Antibody variants against a Marinomonas DUF2867 protein

The target was a DUF2867 domain-containing protein from Marinomonas: MLDVPNAAAINRLMANAYFTDCFTHRTLNKGQSAMQVWLDMANNTPKWVDCIMWIRNRVVALFGLKKLSLIGDVIPAKQACDYLVGDQVGIFKVLFSRDQEVILEGRDKHLDVKLSLFLEPEGHVLKLYVTTVVHVKNRFGKVYMFFVVPIHKKVVPASLARLELVK

The starting antibody Fv, with heavy (HC) and light (LC) chains each numbered sequentially, was: VH: QVQLVQSGAEVKKPGASVKVSCKGSGYSDEYLLIHWVRQAPGQRLEWIGEILLKNGGTKYNQKFKGRVTLTVDISASTAYMELSSLRSEDTAVYYCARSNFASHIGFEIWGQGTLVTVSS VL: DVVMTQSPLSLPVTPGEPASISCRSSQSLAGAYGSYGLNWYLQKPGQSPQLLIYGLSKRASGVPDRFSGSGSGTDFTLKISRVEAEDVGVYYCMQEYYYPFTFGQGTKVEIK

Computed backbone of the complex, before any changes:
Amino acid sequence: MLDVPNAAAINRLMANAYFTDCFTHRTLNKGQSAMQVWLDMANNTPKWVDCIMWIRNRVVALFGLKKLSLIGDVIPAKQACDYLVGDQVGIFKVLFSRDQEVILEGRDKHLDVKLSLFLEPEGHVLKLYVTTVVHVKNRFGKVYMFFVVPIHKKVVPASLARLELVK
Amino acid sequence: QVQLVQSGAEVKKPGASVKVSCKGSGYSDEYLLIHWVRQAPGQRLEWIGEILLKNGGTKYNQKFKGRVTLTVDISASTAYMELSSLRSEDTAVYYCARSNFASHIGFEIWGQGTLVTVSS
Amino acid sequence: DVVMTQSPLSLPVTPGEPASISCRSSQSLAGAYGSYGLNWYLQKPGQSPQLLIYGLSKRASGVPDRFSGSGSGTDFTLKISRVEAEDVGVYYCMQEYYYPFTFGQGTKVEIK
Repeated sequence: MLDVPNAAAINRLMANAYFTDCFTHRTLNKGQSAMQVWLDMANNTPKWVDCIMWIRNRVVALFGLKKLSLIGDVIPAKQACDYLVGDQVGIFKVLFSRDQEVILEGRDKHLDVKLSLFLEPEGHVLKLYVTTVVHVKNRFGKVYMFFVVPIHKKVVPASLARLELVK
Repeated sequence: QVQLVQSGAEVKKPGASVKVSCKGSGYSDEYLLIHWVRQAPGQRLEWIGEILLKNGGTKYNQKFKGRVTLTVDISASTAYMELSSLRSEDTAVYYCARSNFASHIGFEIWGQGTLVTVSS
Repeated sequence: DVVMTQSPLSLPVTPGEPASISCRSSQSLAGAYGSYGLNWYLQKPGQSPQLLIYGLSKRASGVPDRFSGSGSGTDFTLKISRVEAEDVGVYYCMQEYYYPFTFGQGTKVEIK
């Protein structure tokens, strides 16, 4: 059972999803937008995540498959307030952006990944909801998800915890 | 120029069903929503539900619980609303309307409306 | 369900003069970050509704600048700075923030 808030726009995108999950985290409310929180997560990816992704990319290259830009490869091209729907953020494209919620979409021939970051202010505390929705397009996508899901379940909480290091 | 063209007027008896079509263009485009709205004579507009064209995902107004089904045929660029167990109170003009999930710009394009009359 | 209440329900106008339509919601439409899903539609006689204003104050494509929207919280206003003959019809406010989406009763604008 997912604890995604009813107000979250990601709820419209869940029909026929192969995989969904939602992680929550609490951090200091500094008035930040959802895009800013996303950039803070992406720019503070744990080193062990970077290492896993480096290893994965080398394994994929050995089998002749295309490398993908990963969350740890995000290079901020602009400030959070300058991102528009359709802009590229690493391997993702901004699908939806409000101060309270940003949705990023990564698509290829095997699967379609949507990441939602939804904010719920609670006074001086900001509650975050990171929701992942994946639709697979073929059997390779299903096999890929089998191996990625365990890694994903570790990466998201670790990335959320890194928000506590942002000044 | 984008248009939504709806099927013609229908007369139905209580207890029957009606299926209204809404033909457009660009339904293969990714994040479009088709909404259904009705207007009984002399009454306000009433939102029935929506369907996201990309994945067929629906949201319904609970007032119509169990009686309404929204579907889409992407290859025919046609969305459908089926309303069952019709009552005389369901007599109204039924509109389809289109919005873009990403743009937050309300219901930009409306069909011409379909009069559904429910009478014995 | 969020109830949208319009005032007035009938608004006779003289061409060239301003007009103002109020809309009140039963719940605040300001999200935690001040976002508004408040839209205005015009239904001209014999026609389908057409979008005028979205996101509280933004004009839809092709809508003349004599139309403006404003408001906050639960109280919203559509203003027409100089009414023209083509502006007659029924104006509806609509909230697109809480499911189910709901419309006001309509304000019939007509020439005196």

Every structure and binding outcome here came from computation, and none was measured.

1. We begin with HC Ala102Ser/LC Ser35Glu, whose predicted binding was far stronger than that of its parent, the starting design. HC Ala102 had only grazed target Val85 and Leu95, whereas serine rested against Val85 and hydrogen-bonded to the Leu95 backbone. LC Glu35 turned a glancing contact with target Arg98 into a salt bridge. These polar pairings plausibly outweighed salt bridges lost elsewhere, and both changes were kept.

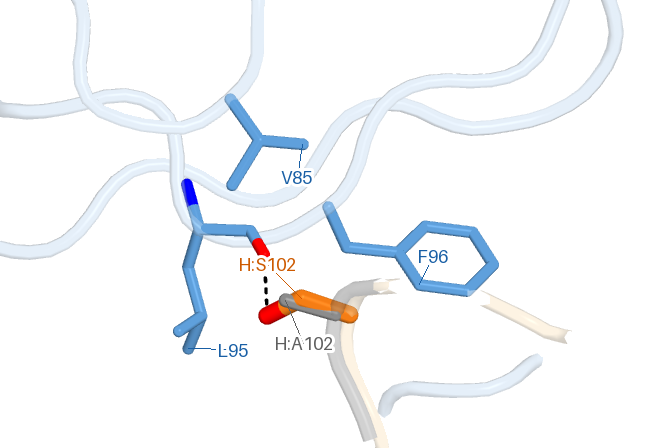
HC Ala102Ser is shown beside target Val85, Leu95 and Phe96, with the old side chain gray, the new orange and target residues blue. In every panel, a dashed line is a polar contact in that particular model; the text goes by what most predictions agree on, which may be fewer bonds.

2. HC Leu52Arg/HC Lys59Ser appeared to impair predicted binding severely, and the parent stayed. HC Leu52 had leaned on target Leu13, while HC Lys59 had brushed target Asn11. The variant could not be placed reliably, so a penalty for putting charge against Leu13 was only an inference.

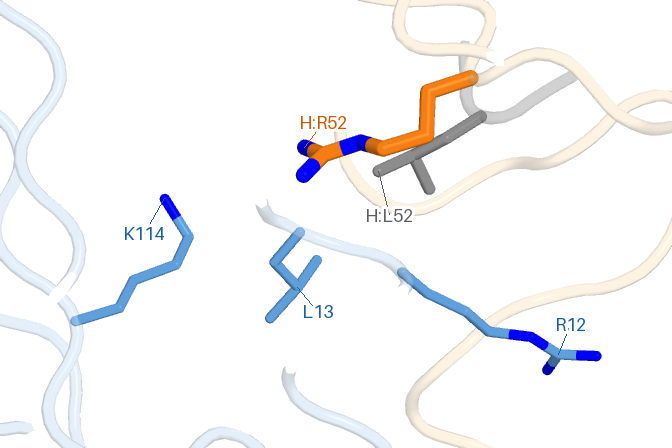
HC Leu52Arg is shown with target Arg12, Leu13 and Lys114.

3. Next came HC Lys54Arg/HC His104Val: a predicted step back from the parent, and not kept. Arginine formed salt bridges with target Glu105 and Asp112, but shared lysine's closeness to target Arg107 and also approached Lys114. Valine preserved histidine's contact with target Phe96 but lost its packing and hydrogen bond with Arg98. Either charge repulsion or that loss could have contributed.

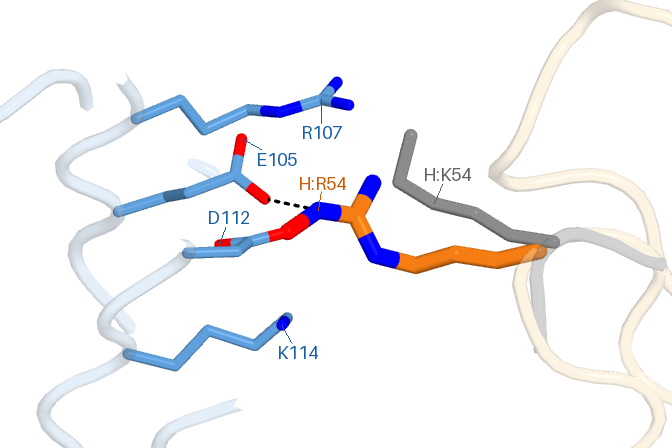
HC Lys54Arg is shown with target Glu105, Arg107, Asp112 and Lys114.

4. With HC Asp29Leu/LC Tyr33Arg, the antibody was predicted to hold the target far less firmly, so the parent remained. HC position 29 lost a faint contact with target Arg107. LC Tyr33 had spread across target Asp99, Gln100, Leu119 and Pro121, while arginine reached only Asp99. Its salt bridge there was probably poor compensation for the ring's broad packing.

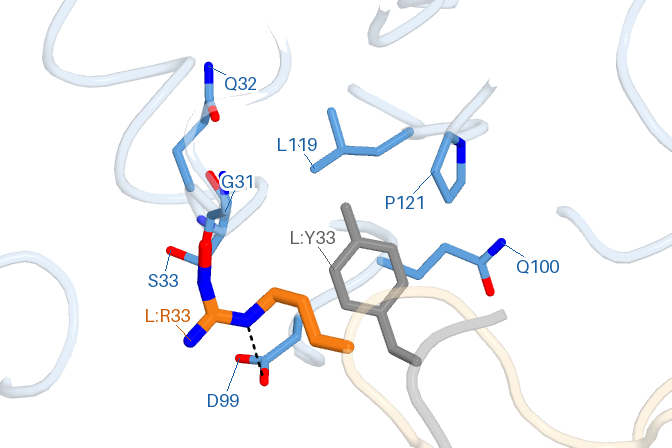
LC Tyr33Arg is shown with target Asp99, Gln100, Leu119 and Pro121.

5. For HC Leu52Gln/HC Ser102Met/LC Tyr33His, computed binding was much weaker than the parent's, and the changes were dropped. They altered the leucine against target Leu13, the serine bonded to the target's Leu95 backbone, and the tyrosine over target Leu119 and Pro121. No dependable complex emerged to show which mattered most.

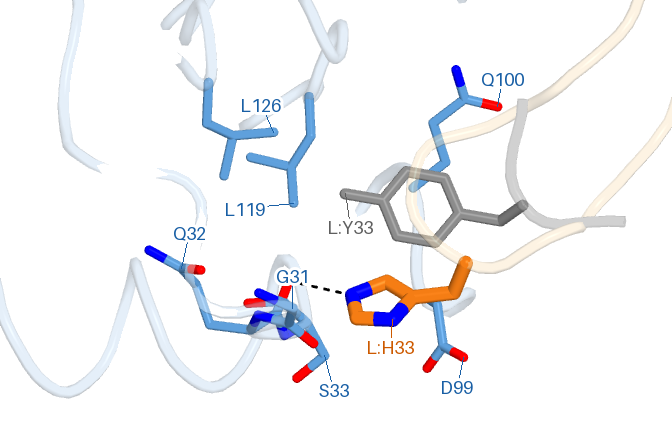
LC Tyr33His is shown with target Gln32, Asp99, Gln100 and Leu119.

6. HC Lys54Tyr appeared to improve modelled binding, and this variant became the parent. Lysine had sat near the positive target Arg107. Tyrosine instead hydrogen-bonded to target Asp112 and Lys114 and lay against Lys114 and His135. As the only change, it earned the credit, probably because a neutral, polar ring could engage this mixed-charge patch without repulsion.

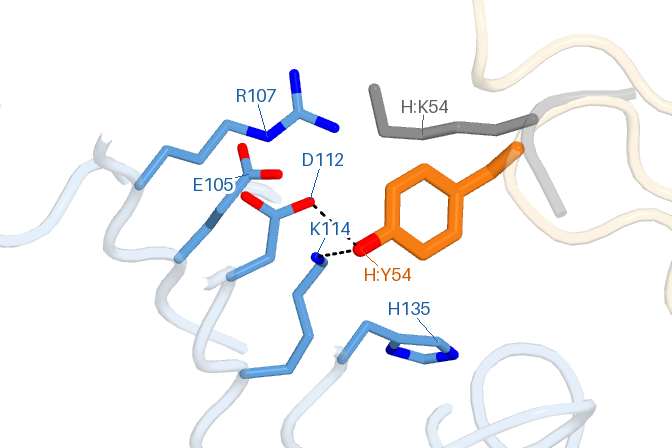
HC Lys54Tyr is shown with target Arg107, Asp112, Lys114 and His135.

7. Then came HC Tyr31Ala/HC Ser102Lys/LC Tyr99Phe: a large predicted regression, leaving the parent in place. HC Tyr31 had nestled against target Leu13 and Leu95 and hydrogen-bonded to Glu105 and Lys114. HC Ser102 had bonded to the target's Leu95 backbone, and LC Tyr99 to target Arg12. Each change removed a hydroxyl, but without a trustworthy structure the cause stayed uncertain.

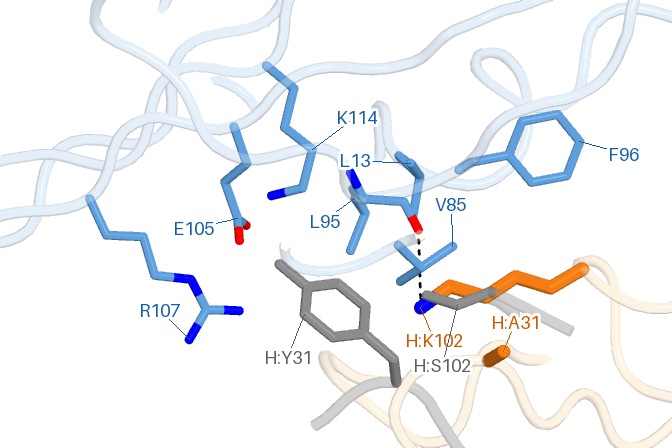
HC Tyr31Ala/HC Ser102Lys is shown with target Leu13, Val85, Leu95, Glu105 and Lys114.

8. With HC Gly56Arg/LC Gly31Asp/LC Gly37Tyr, the antibody was predicted to grip more firmly, and all three changes entered the parent. None of the glycines had made steady contact. LC Tyr37 now pressed against and hydrogen-bonded to target Arg98, LC Asp31 skimmed target Arg98 and Gln100, and HC Arg56 found no stable partner. Fuller engagement of Arg98 may have helped, although no change was isolated.

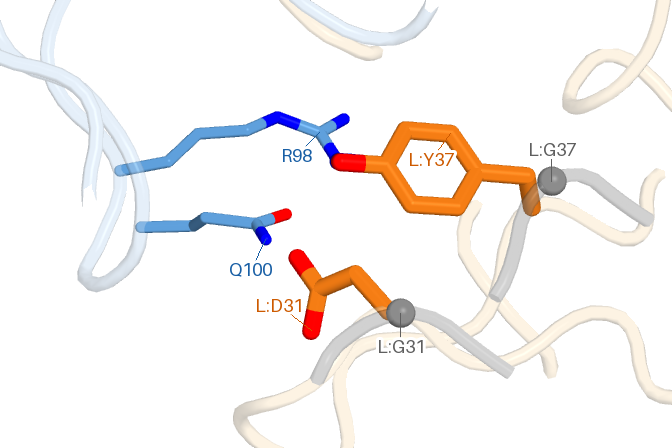
LC Gly37Tyr/LC Gly31Asp is shown with target Arg98 and Gln100.

9. For HC Asn55Asp, expected binding was on par with that of the parent, which was retained. Asparagine had hydrogen-bonded to the target backbone at Arg12, Leu13 and Ala15. Aspartate kept the Ala15 contacts and a bond from its own backbone to target Asn16. The lost bonds were perhaps dispensable, or offset by gains such as HC Tyr31 bonding to target Arg107.

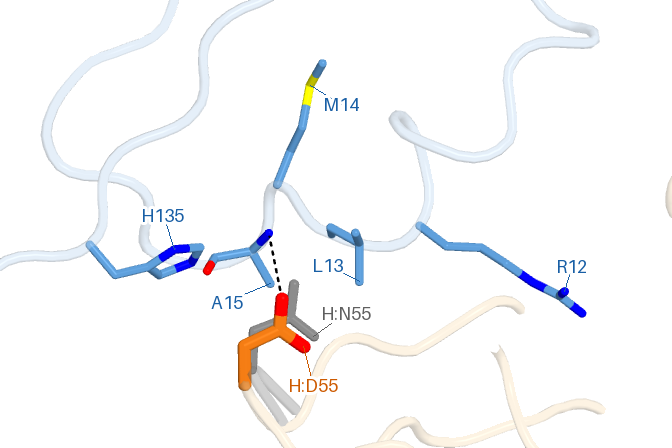
HC Asn55Asp is shown with target Arg12, Leu13 and Ala15.

10. HC His104Leu/LC Tyr37Gly appeared to leave predicted binding about the same and was not adopted. Leucine still met target Phe96, but both positions lost contact with target Arg98. The contacts did not explain this tolerance, which cautioned against crediting LC Tyr37 alone for the earlier gain.

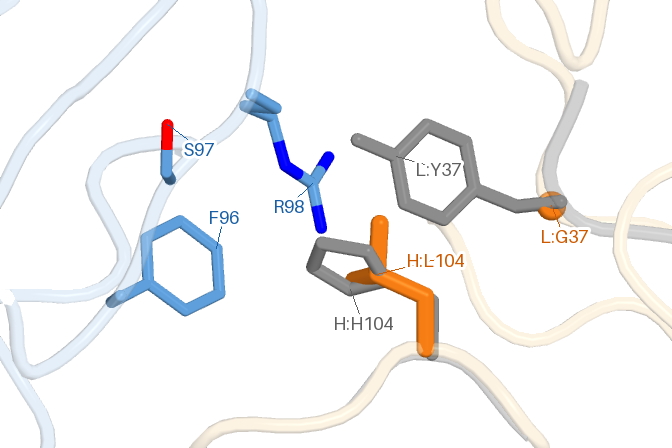
HC His104Leu/LC Tyr37Gly is shown with target Phe96, Ser97 and Arg98.

11. Next was HC Asn55Tyr/HC Gly57Ile: a computed decline from the parent, and set aside. Isoleucine packed against target Leu13 and Ala15, where glycine had scarcely reached Ala15. HC Tyr55 traded asparagine's backbone bonds for bonds to target Asp112 and Lys114, while HC Tyr54 lost its bond to Asp112. The neighbouring tyrosines may have competed for one patch.

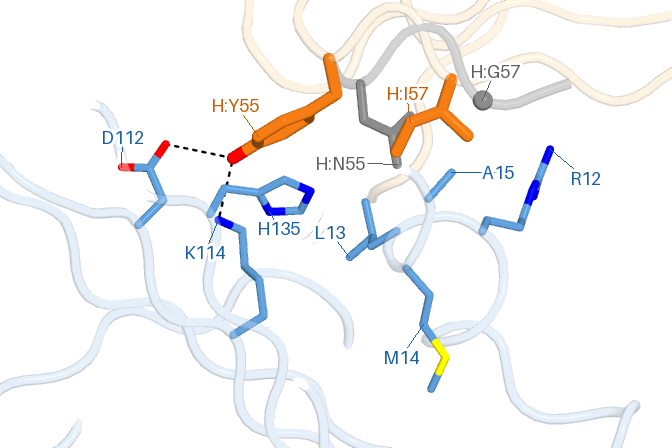
HC Asn55Tyr/HC Gly57Ile is shown with target Leu13, Ala15, Asp112 and Lys114.

12. With HC His104Glu, the modelled antibody held on about as firmly, and the parent stood. Histidine's packing against target Phe96 and Arg98 gave way to a marginal Arg98 contact, and LC Tyr37 lost its hydrogen bond there. The acid formed no salt bridge, and histidine's packing seemed dispensable.

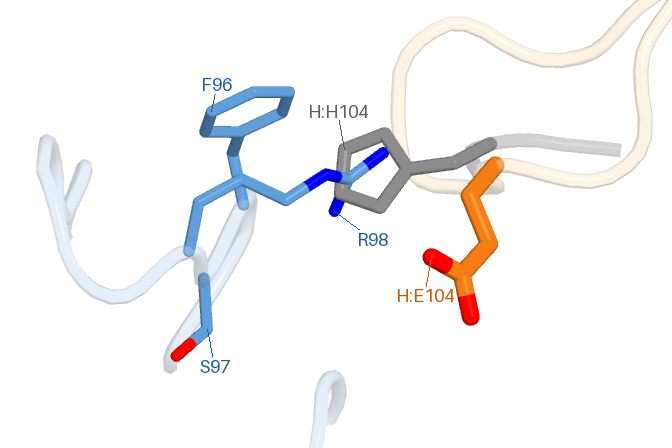
HC His104Glu is shown with target Phe96, Ser97 and Arg98.

13. For HC Leu33Ile/HC His104Gln, predicted binding roughly matched the parent's, and neither change was kept. Isoleucine lay against target Arg12 as leucine had. Glutamine stayed on target Phe96 and exchanged Arg98 packing for a hydrogen bond to the Ser97 backbone, apparently an even trade.

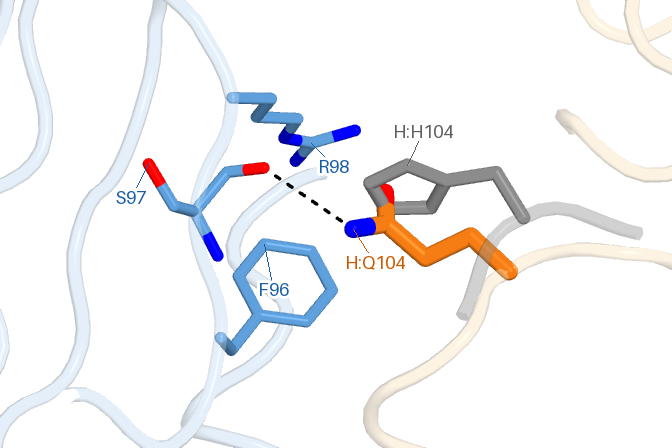
HC His104Gln is shown with target Phe96, Ser97 and Arg98.

14. HC Tyr31His/HC Glu50Tyr/LC Tyr33Asn appeared to weaken computed binding sharply relative to the parent. It replaced two broadly packed, hydrogen-bonding tyrosines and removed the acid that had formed a salt bridge with target Arg12. Those losses were plausible causes, but the new complex was too uncertain to interpret.

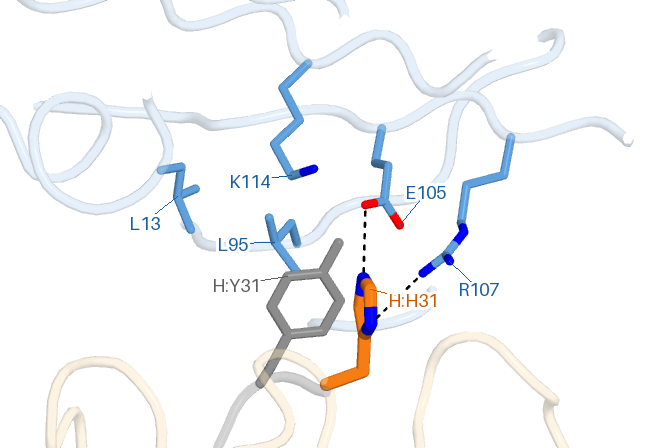
HC Tyr31His is shown with target Leu13, Leu95, Glu105 and Lys114.

The best design overall was variant 8, confidently modelled and predicted to bind far better than the start. It carried HC Lys54Tyr/Gly56Arg/Ala102Ser and LC Gly31Asp/Ser35Glu/Gly37Tyr: VH: QVQLVQSGAEVKKPGASVKVSCKGSGYSDEYLLIHWVRQAPGQRLEWIGEILLYNRGTKYNQKFKGRVTLTVDISASTAYMELSSLRSEDTAVYYCARSNFSSHIGFEIWGQGTLVTVSS VL: DVVMTQSPLSLPVTPGEPASISCRSSQSLADAYGEYYLNWYLQKPGQSPQLLIYGLSKRASGVPDRFSGSGSGTDFTLKISRVEAEDVGVYYCMQEYYYPFTFGQGTKVEIK

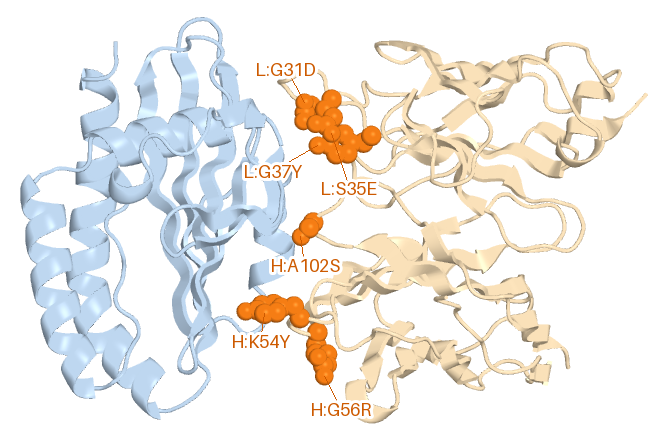
The final complex is shown with the target pale blue, the antibody pale orange and side chains differing from the start as orange spheres.

So what did this target want? The predictions favored tyrosines that both packed and hydrogen-bonded: HC Tyr31 at target Glu105 and Lys114, HC Tyr54 at target Asp112 and His135, and LC Tyr33 around target Leu119 and Pro121. They also favored designs with acids facing target arginines, HC Glu50 at Arg12 and LC Glu35 at Arg98, and a small hydroxyl at HC position 102. HC Asn55 bonded to the target backbone and LC Tyr99 to target Arg12, while HC Phe101, never varied, covered a largely hydrophobic patch around target Leu13, Phe96 and Ile103.

HC position 104 accepted several side chains, and HC position 55 tolerated aspartate. The predictions argued against positive charge at HC position 54, replacing HC Tyr31 or LC Tyr33, polar residues at HC position 52, and bulky ones at HC positions 55 and 102, although most of those warnings rested on changes made together.